# Reshaping a Nanobody's Interface with a Flavin Reductase

The starting design was a 122-residue nanobody (VHH) that had no well-defined modelled position on its target, a flavin reductase from Micromonospora. All structures and outcomes here were computed rather than measured, with each shift in binding reflecting how a structure prediction model rated that mutant's interface.

Target sequence: MIARPRPHLPMRPAWLCRNCAAPWPCGPAQLALAAEFYGHSIALAFYLAASMQEAIDDAYGLGLCPDLPALHARFLGWLSLARRSHR

Starting nanobody: QVQLVESGGGSVQPGESLRLSCQASGRSIRLFAMAWYRQAPGKQRELVARITSGGRTDYGDSAWGRFTISRDNTRNTVYLQMTSLNVEDTAVYYCNGQELGASSADLVEQYWGRGTQVTVSS

The predicted pose of the binder on its target:
Amino acid sequence: MIARPRPHLPMRPAWLCRNCAAPWPCGPAQLALAAEFYGHSIALAFYLAASMQEAIDDAYGLGLCPDLPALHARFLGWLSLARRSHR
Amino acid sequence: QVQLVESGGGSVQPGESLRLSCQASGRSIRLFAMAWYRQAPGKQRELVARITSGGRTDYGDSAWGRFTISRDNTRNTVYLQMTSLNVEDTAVYYCNGQELGASSADLVEQYWGRGTQVTVSS
């Protein structure tokens, strides 16, 4: 019997993966998003940028001073590696 | 520094119950979200149950209303009551603490216990 893949969605405001507790987007979430947005890389980039903005807003709402370059690398940096893999 | 130590694991038969405990030390967990995760051999780690500092709970799909997470902040302890266990519940169960206000990239600092084995077999 093949188990259904569990969704790797973020828990707010911590933005940890609900399923594995890794910082979202975790490895499995990245793979799932790449598959879901196959052929639609611009839409994926917008989706992740919007998600990053929500995480930034959550951090400010908690009184934190988030490291914006680090969040940018976390949410969007893997997209450059994914494009290189398709070359 | 926060250290988490799980206990209460063991071998049981299908249909039986177990209660896991997670003792925290070093600092109070009063303001942490606390969780139980599990990992079976060859499988990904998955959420079992989570409880916020305010007491709201969230359960993973595998728990299906069979498990109850609770916390006792005066004893610095978190519990997982597991009922109606089946063989698919066999795993190492990990206690997890989540402290907001965290590292530069993660928004949260996490603490993990070493795990306690739960084995369900007939």
């Amino acid at each position: 019997m093949i188990a259904r893949p569990r969704p790797h969605l973020p828990m707010r405001p911590a933005w940890l993966c609900r399923n594995c507790a890794a910082p979202w987007p975790c490895g499995p979430a990245q793979l799932a998003l790449a598959a879901e947005f196959y052929g639609h890389s611009i839409a994926l980039a917008f989706y992740l940028a919007a998600s990053m903005q929500e995480a930034i807003d959550d951090a400010y709402g908690l009184g934190l001073c988030p490291d914006l370059p680090a969040l940018h690398a976390r949410f969007l940096g893997w997209l450059s590696l994914a494009r290189r893999s398709h070359r | 520094q926060v250290q988490l130590v799980e206990s209460g694991g063991g071998s049981v038969q299908p249909g039986e119950s177990l209660r896991l405990s997670c003792q925290a030390s070093g600092r109070s967990i009063r303001l942490f979200a606390m969780a139980w995760y599990r990992q079976a051999p060859g499988k990904q780690r998955e959420l079992v149950a989570r409880i916020t500092s305010g007491g709201r709970t969230d359960y993973g799909d595998s728990a299906w209303g069979r498990f109850t997470i609770s916390r006792d902040n005066t004893r610095n302890t978190v519990y997982l009551q597991m009922t109606s266990l089946n063989v698919e519940d066999t795993a190492v169960y990990y206690c997890n603490g989540q402290e907001l206000g965290a590292s530069s990239a993660d928004l949260v600092e996490q603490y993990w216990g070493r795990g306690t084995q739960v084995t369900v077999s007939s």

Residues are numbered sequentially along each chain, not by an antibody scheme, and belong to the binder unless assigned to the target. Each mutant was made from, and compared with, the best design so far, called the incumbent.

## CDR3 and the edge of CDR2

The first mutant, Q98L with D106I, was disfavored by the calculation. Both changes replaced polar side chains in CDR3 with aliphatic ones. Such groups generally help when they can be buried against a partner, but neither design could be placed reliably enough to show any burial.

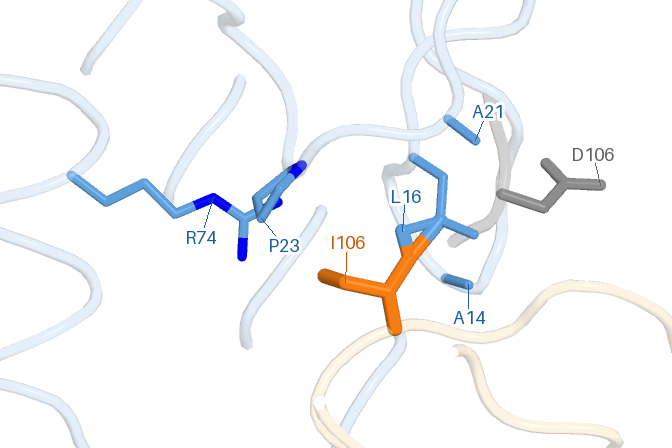
D106I near target A14, L16, P23 and R74, with the old binder overlaid on the new pose, the old side chain gray, the new one orange and target residues blue. These views use one predicted model apiece and draw its polar contacts as dashes; some don't hold up in repeat predictions, and the text doesn't count them.

Y59F with Q110W was inferior by the score. The first change removed a hydroxyl in CDR2, and the second exchanged a CDR3 amide for a large indole ring. The pose stayed uncertain, so no contact explained the decline.

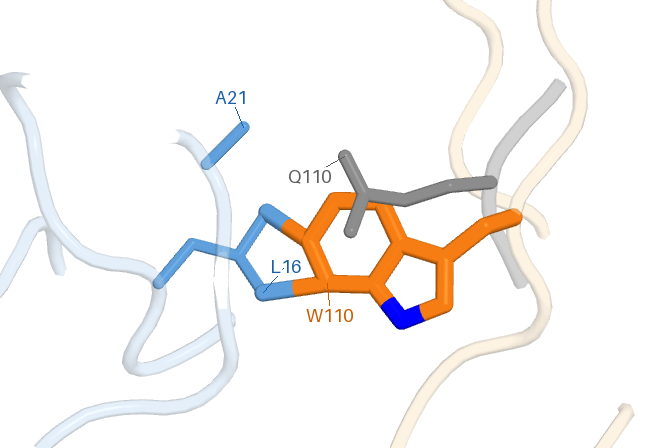
Q110W beside target L16 and A21.

With Q98F and S104I, predicted affinity decreased. This pair also made CDR3 more hydrophobic without settling the nanobody on a site, and the starting design remained the incumbent.

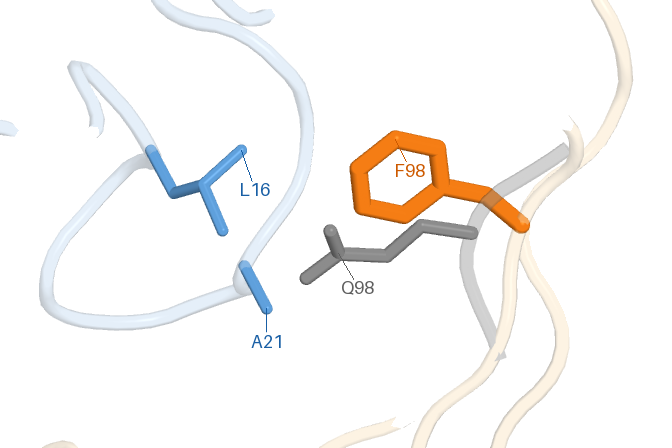
Q98F near target L16 and A21, with the old binder overlaid on the new pose.

L100W with S104G was favored by the calculation, and a defined pose emerged. W100 lay against target P13, A14 and L62, a nonpolar patch suited to a broad aromatic ring, while G104 only grazed target D67 and A70. The indole may have supplied an anchor while glycine let the loop turn close to the target, although their contributions were not separated. Both changes were carried forward.

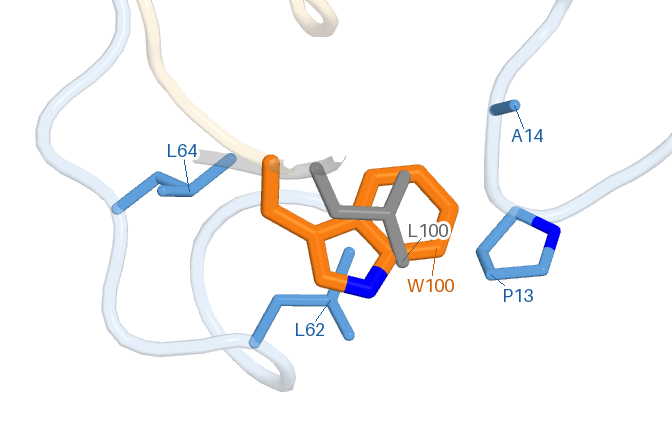
L100W among target P13, A14, L62 and L64.

## The middle of CDR3 and the target helix

G104L alone was predicted to be severely damaging. The light contact with target D67 and A70 gave way to a complex with no dependable pose. Glycine needs little room and can adopt backbone angles that other residues resist, so leucine probably either crowded the interface or distorted the loop.

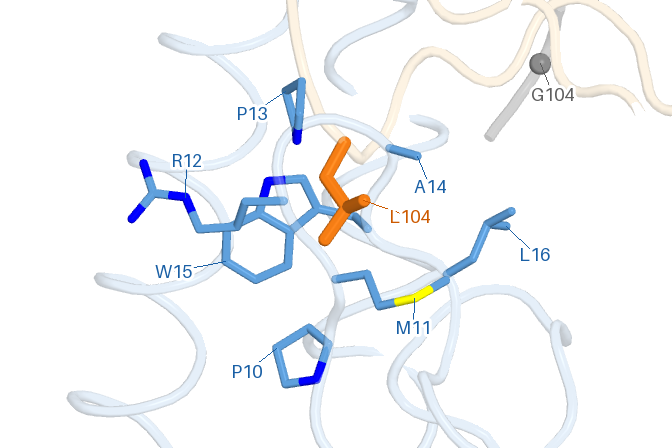
G104L overlaid on the incumbent's pose, with target residues P10 through L16.

G101L with A105Y was far inferior by the score. In the incumbent, G101 brushed target L64, while A105 nestled against target A70 and R74 and hydrogen-bonded to that arginine through its backbone. The mutant could not be placed with confidence. A backbone hydrogen bond requires a close approach, which larger side chains may have prevented.

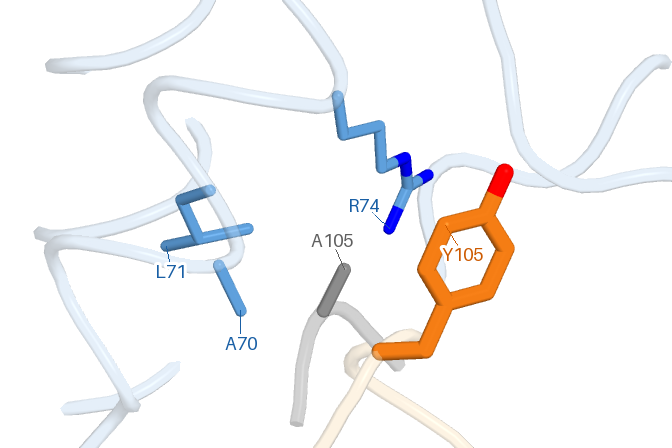
A105Y beside target A70, L71 and R74.

Predicted affinity fell sharply with A102I and A105L. A102 had made glancing contact with target L64, C65 and P66, and A105 had fitted against the helix bearing target A70 and R74. Replacing both methyl groups with branched chains left the pose unresolved, suggesting limited room along this stretch.

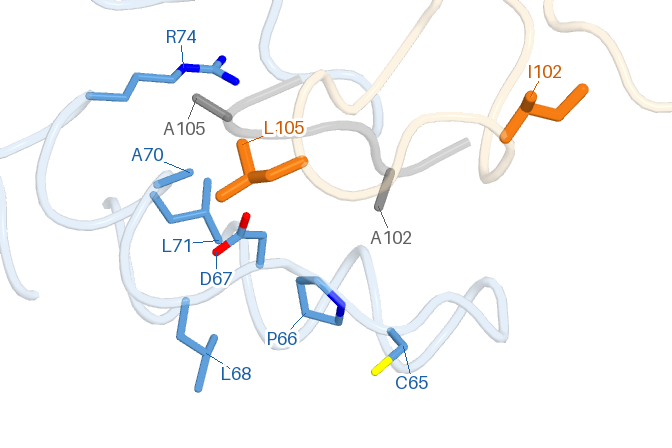
A105L and A102I with target C65, P66, D67, A70, L71 and R74.

A105Y by itself was disfavored. Alanine's packing on target A70 and R74 and its backbone hydrogen bond were replaced by no reliable arrangement, consistent with a space too shallow for a ring. The loss was smaller than when G101L accompanied it, implying that leucine at 101 had added a cost in that pair.

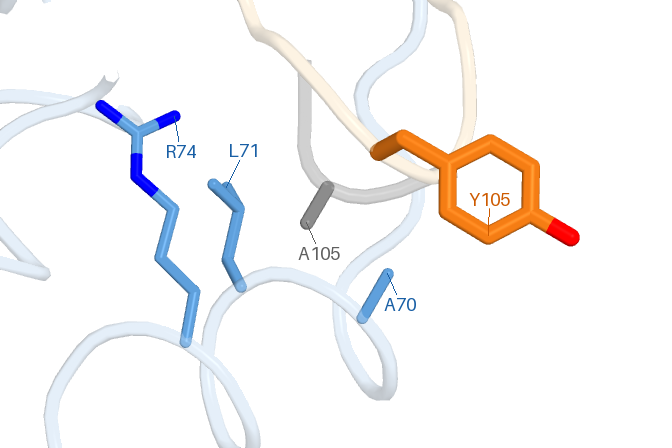
A105Y with target A70, L71 and R74.

## The interface rim and the returning side of CDR3

R56K with D106T was predicted to be damaging. Both original residues were peripheral, with R56 of CDR2 just reaching target R12 and D106 skimming target P23 and R74. Lysine preserved a positive charge, whereas threonine removed a negative one near the target's R74. A weak attraction may have been lost, but such slight contacts did not clearly explain why the pose became uncertain.

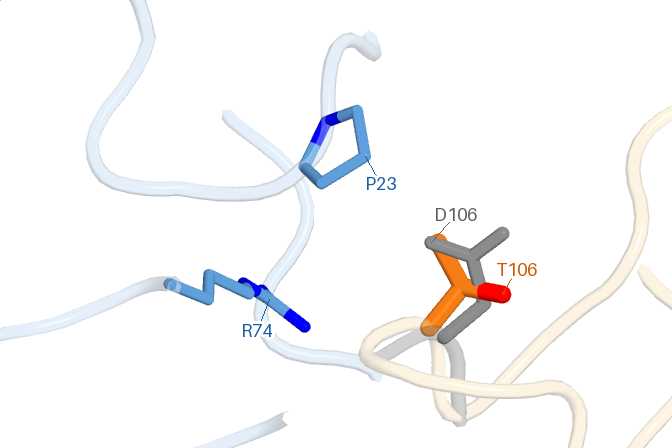
D106T near target P23 and R74.

The calculation disfavored G101V with Q110I. G101 had scarcely met target L64, but Q110 had both rested on target L16 and hydrogen-bonded to the backbone of target A21. An isoleucine side chain can pack but cannot make that bond, a plausible reason why this mutant lacked a settled pose.

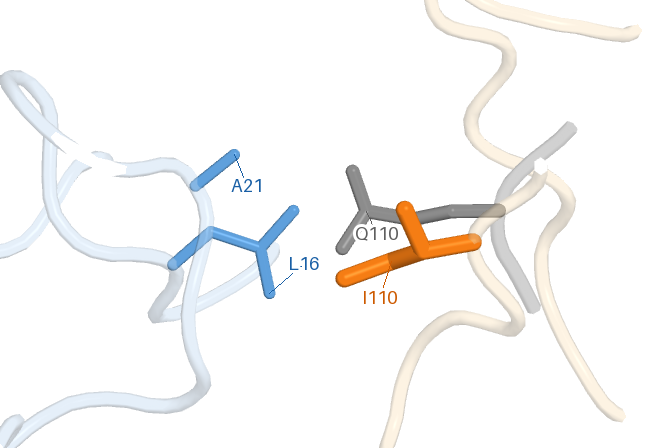
Q110I beside target L16 and A21.

D106N with L107G brought a large decrease in predicted affinity. Asparagine neutralized the charge near target P23 and R74, and glycine removed the side chain that had leaned on A59 in a target helix. Lost packing and a looser loop could both have contributed to the ill-defined complex that resulted.

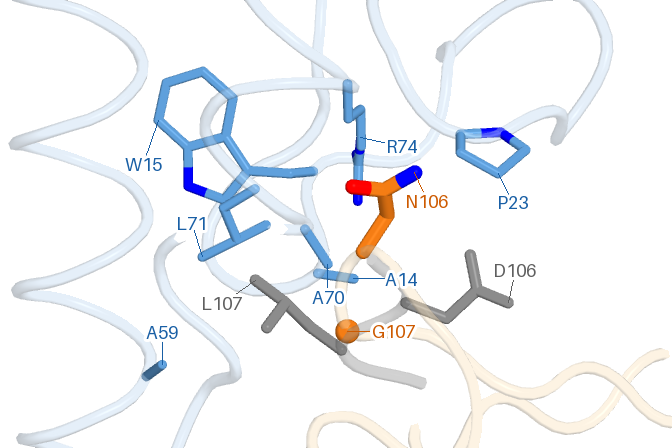
L107G and D106N overlaid on the incumbent's pose, with target A14, P23, A59, L71 and R74.

L107F with V108A was strongly disfavored. L107 had contacted target A59, and V108 had covered target A14 and L16, but no trustworthy contacts could be assigned afterward. Both positions stayed nonpolar, so the difficulty probably lay in size or shape. A rigid, flat phenyl ring need not fit where leucine does.

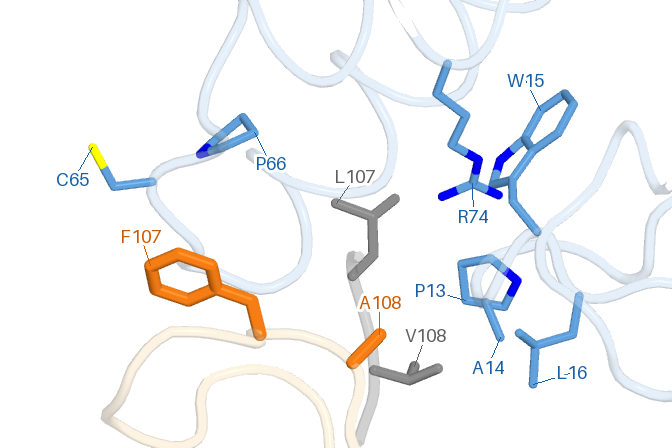
L107F and V108A overlaid on the incumbent's pose, with target A14, W15, L16, P66 and R74.

A105F with L107G was much inferior by the score. It put a ring where alanine had met target A70 and R74, and removed the leucine that had met target A59. No clear pose remained. Each change resembled or repeated one from an earlier losing mutant, and the cost could not be divided between them.

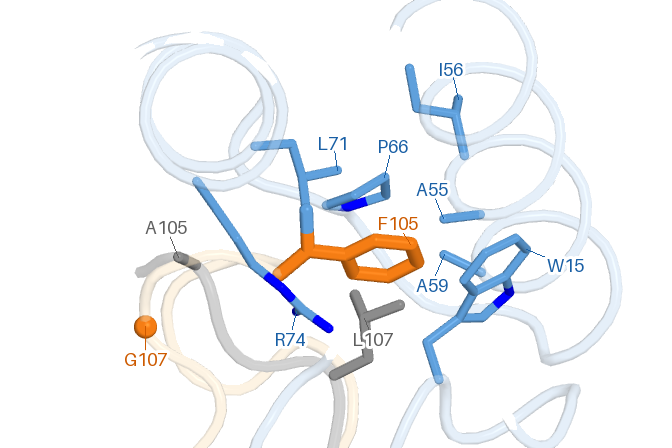
A105F and L107G with target W15, A55, A59, L71 and R74.

## Position 100 and the patch around target P13

W100Y with Q110I was predicted to be highly damaging. Tyrosine offered a smaller ring to target P13, A14 and L62, while isoleucine removed the amide that had bonded to the backbone of target A21. With two attachment points altered at once, the nanobody's placement became uncertain.

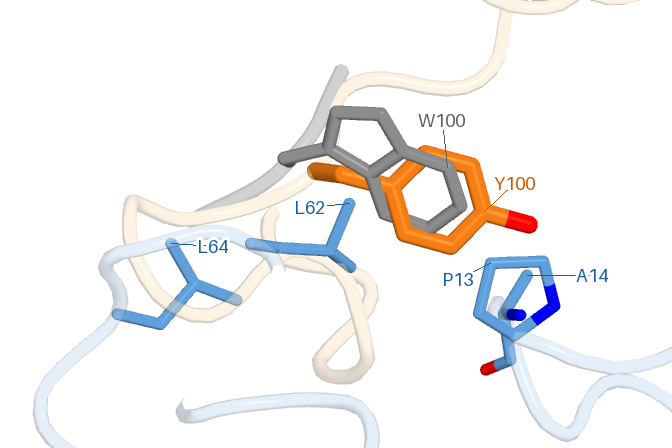
W100Y overlaid on the incumbent's pose, with target P13, A14, L62 and L64.

W100F alone decreased predicted affinity steeply. Phenylalanine kept the position aromatic and hydrophobic, yet did not sustain the pose in which tryptophan had spanned target P13, A14 and L62. This single change isolated the importance of W100. The likely explanation was that the larger indole could bridge two target segments that lie far apart in sequence.

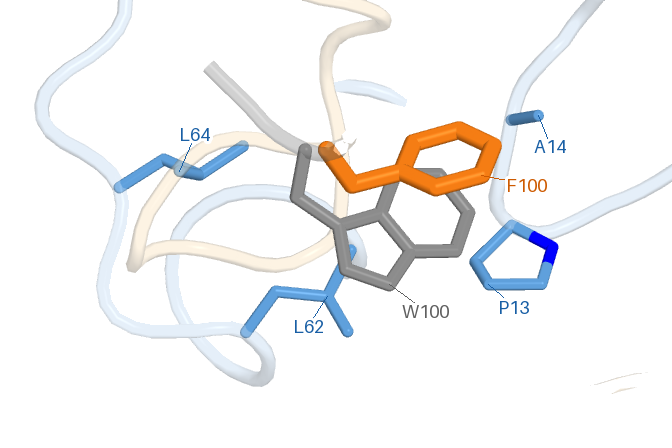
W100F overlaid on the incumbent's pose, with target P13, A14, L62 and L64.

W100F with G104V was heavily disfavored. Adding a branched side chain where glycine had passed target D67 and A70 did not compensate for the smaller ring, and the pose was again unresolved. Because W100F was so costly alone, this mutant said little about valine itself.

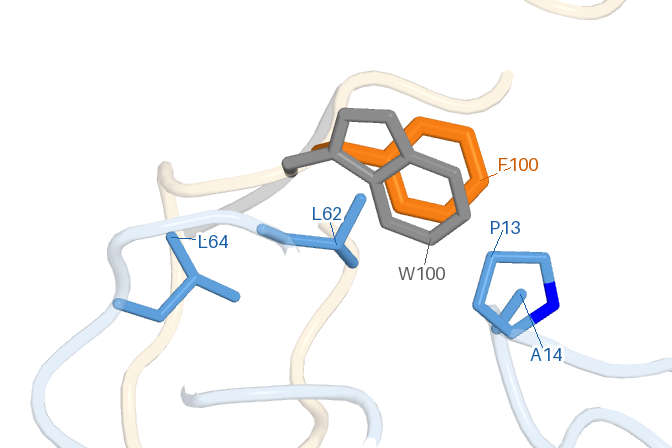
W100F among target P13, A14, L62 and L64.

## CDR3 between target L16 and D67

G101V with V108A was superior by the score and became the incumbent. V101 touched target L64 as lightly as glycine had, and A108 kept the contact with target L16 while giving up target A14. Elsewhere, framework Y37 gained a hydrogen bond to the backbone of target R18, and L107 lost its packing against target A59. The benefit may therefore have come from a resettling of the nanobody.

Each change had appeared earlier in a losing pair. That cast suspicion on their former partners, Q110I and L107F, although V101 and A108 might have been useful only together.

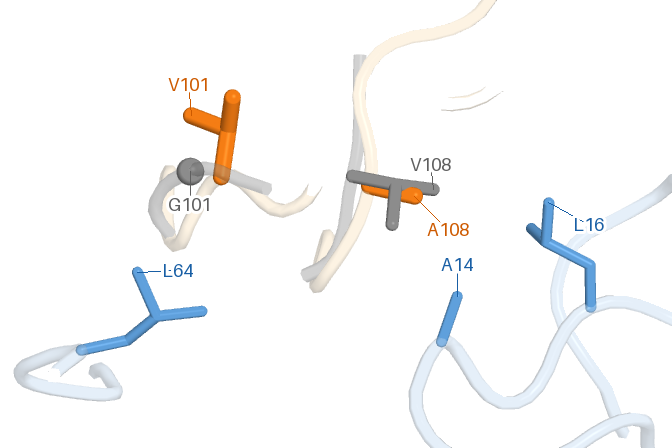
V108A and G101V with target A14, L16 and L64.

Q98E was predicted to be strongly advantageous and was carried forward. Glutamate lay against target L16 just as the similarly shaped glutamine had. R50 in CDR2 gained a hydrogen bond to the backbone of target R12, while Y37 lost its bond to target R18, W100 its packing on target A14, and A108 its packing on target L16. These exchanges did not readily explain so large a gain. The new negative charge may have complemented a target segment bearing R12 and R18, but no salt bridge from E98 was seen.

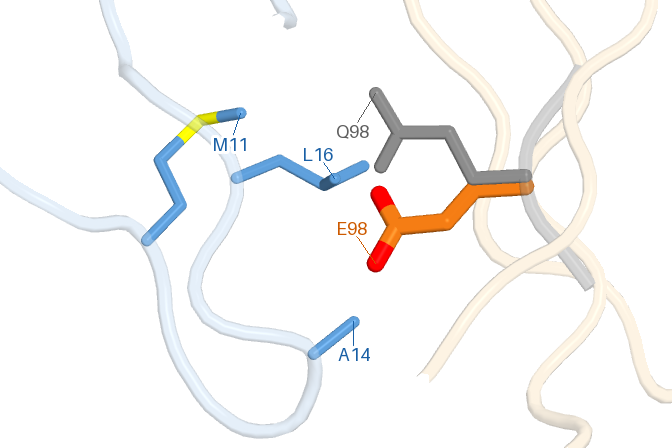
Q98E with target M11, A14 and L16.

G104Y was far inferior to this incumbent by the score. Where glycine had skirted target D67 and A70, tyrosine left no reliable pose. The result echoed G104L and supported the inference that the loop needed to be compact or flexible here.

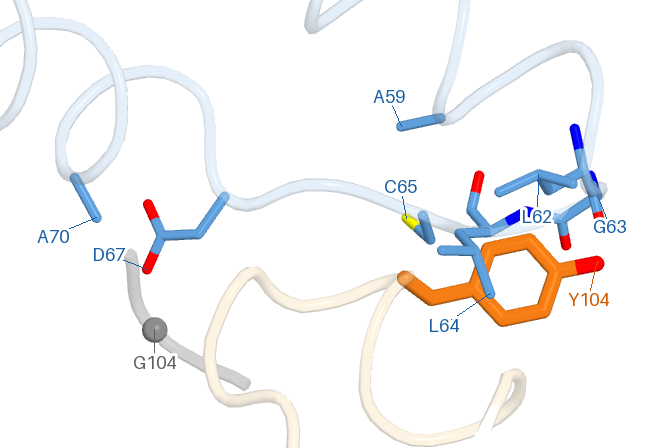
G104Y overlaid on the incumbent's pose, with target A59, L62, L64, D67 and A70.

## The whole interface

The best design carried Q98E, L100W, G101V, S104G and V108A. It had a confidently modelled interface, and its predicted affinity was far above that of the start.

Final nanobody: QVQLVESGGGSVQPGESLRLSCQASGRSIRLFAMAWYRQAPGKQRELVARITSGGRTDYGDSAWGRFTISRDNTRNTVYLQMTSLNVEDTAVYYCNGEEWVASGADLAEQYWGRGTQVTVSS

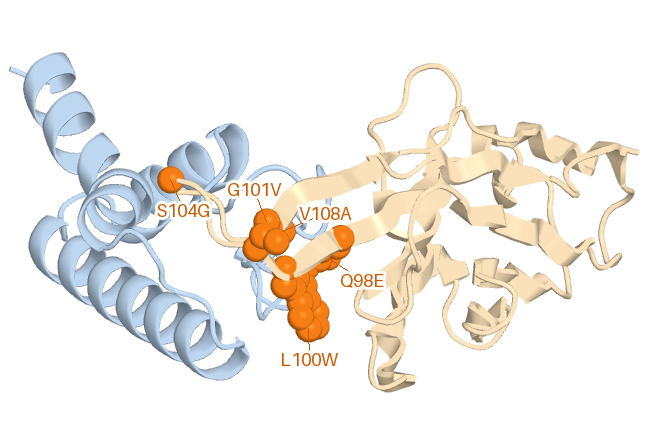
The final complex, with the target pale blue, the binder pale orange and the side chains that differ from the start as orange spheres.

The predictions favored a CDR3 that combined one large anchor with small neighbors. Position 100 called for tryptophan against target P13 and L62, and phenylalanine was no substitute. Glycine was preferred at 104, and alanine at 105, where it packed against target A70 and R74 and made a backbone hydrogen bond to the latter. A102 on target L64 and L107 on target A14 and L71 added aliphatic packing. Target L16 was met by two polar side chains, glutamate at 98 and glutamine at 110, the second also bonding to the backbone of target A21. The preferences at 102, 107 and 110 were less certain, since they rested on paired changes.

Unchanged residues completed the modelled site. In CDR2, R50 lay on target M11 and bonded to the backbone of target R12, while target R18 received a salt bridge from D58 and a hydrogen bond from the backbone of Y59. In the framework, L47 rested on target R18, Y37 and W112 on target A21, and R45 bonded to the backbone of target C20.

For this target, the calculation favored keeping that polar network together with tryptophan at 100 and a negative charge at 98. It argued against shrinking the anchor, placing bulky side chains at 104 or 105, and adding hydrophobic groups without evidence of room for them.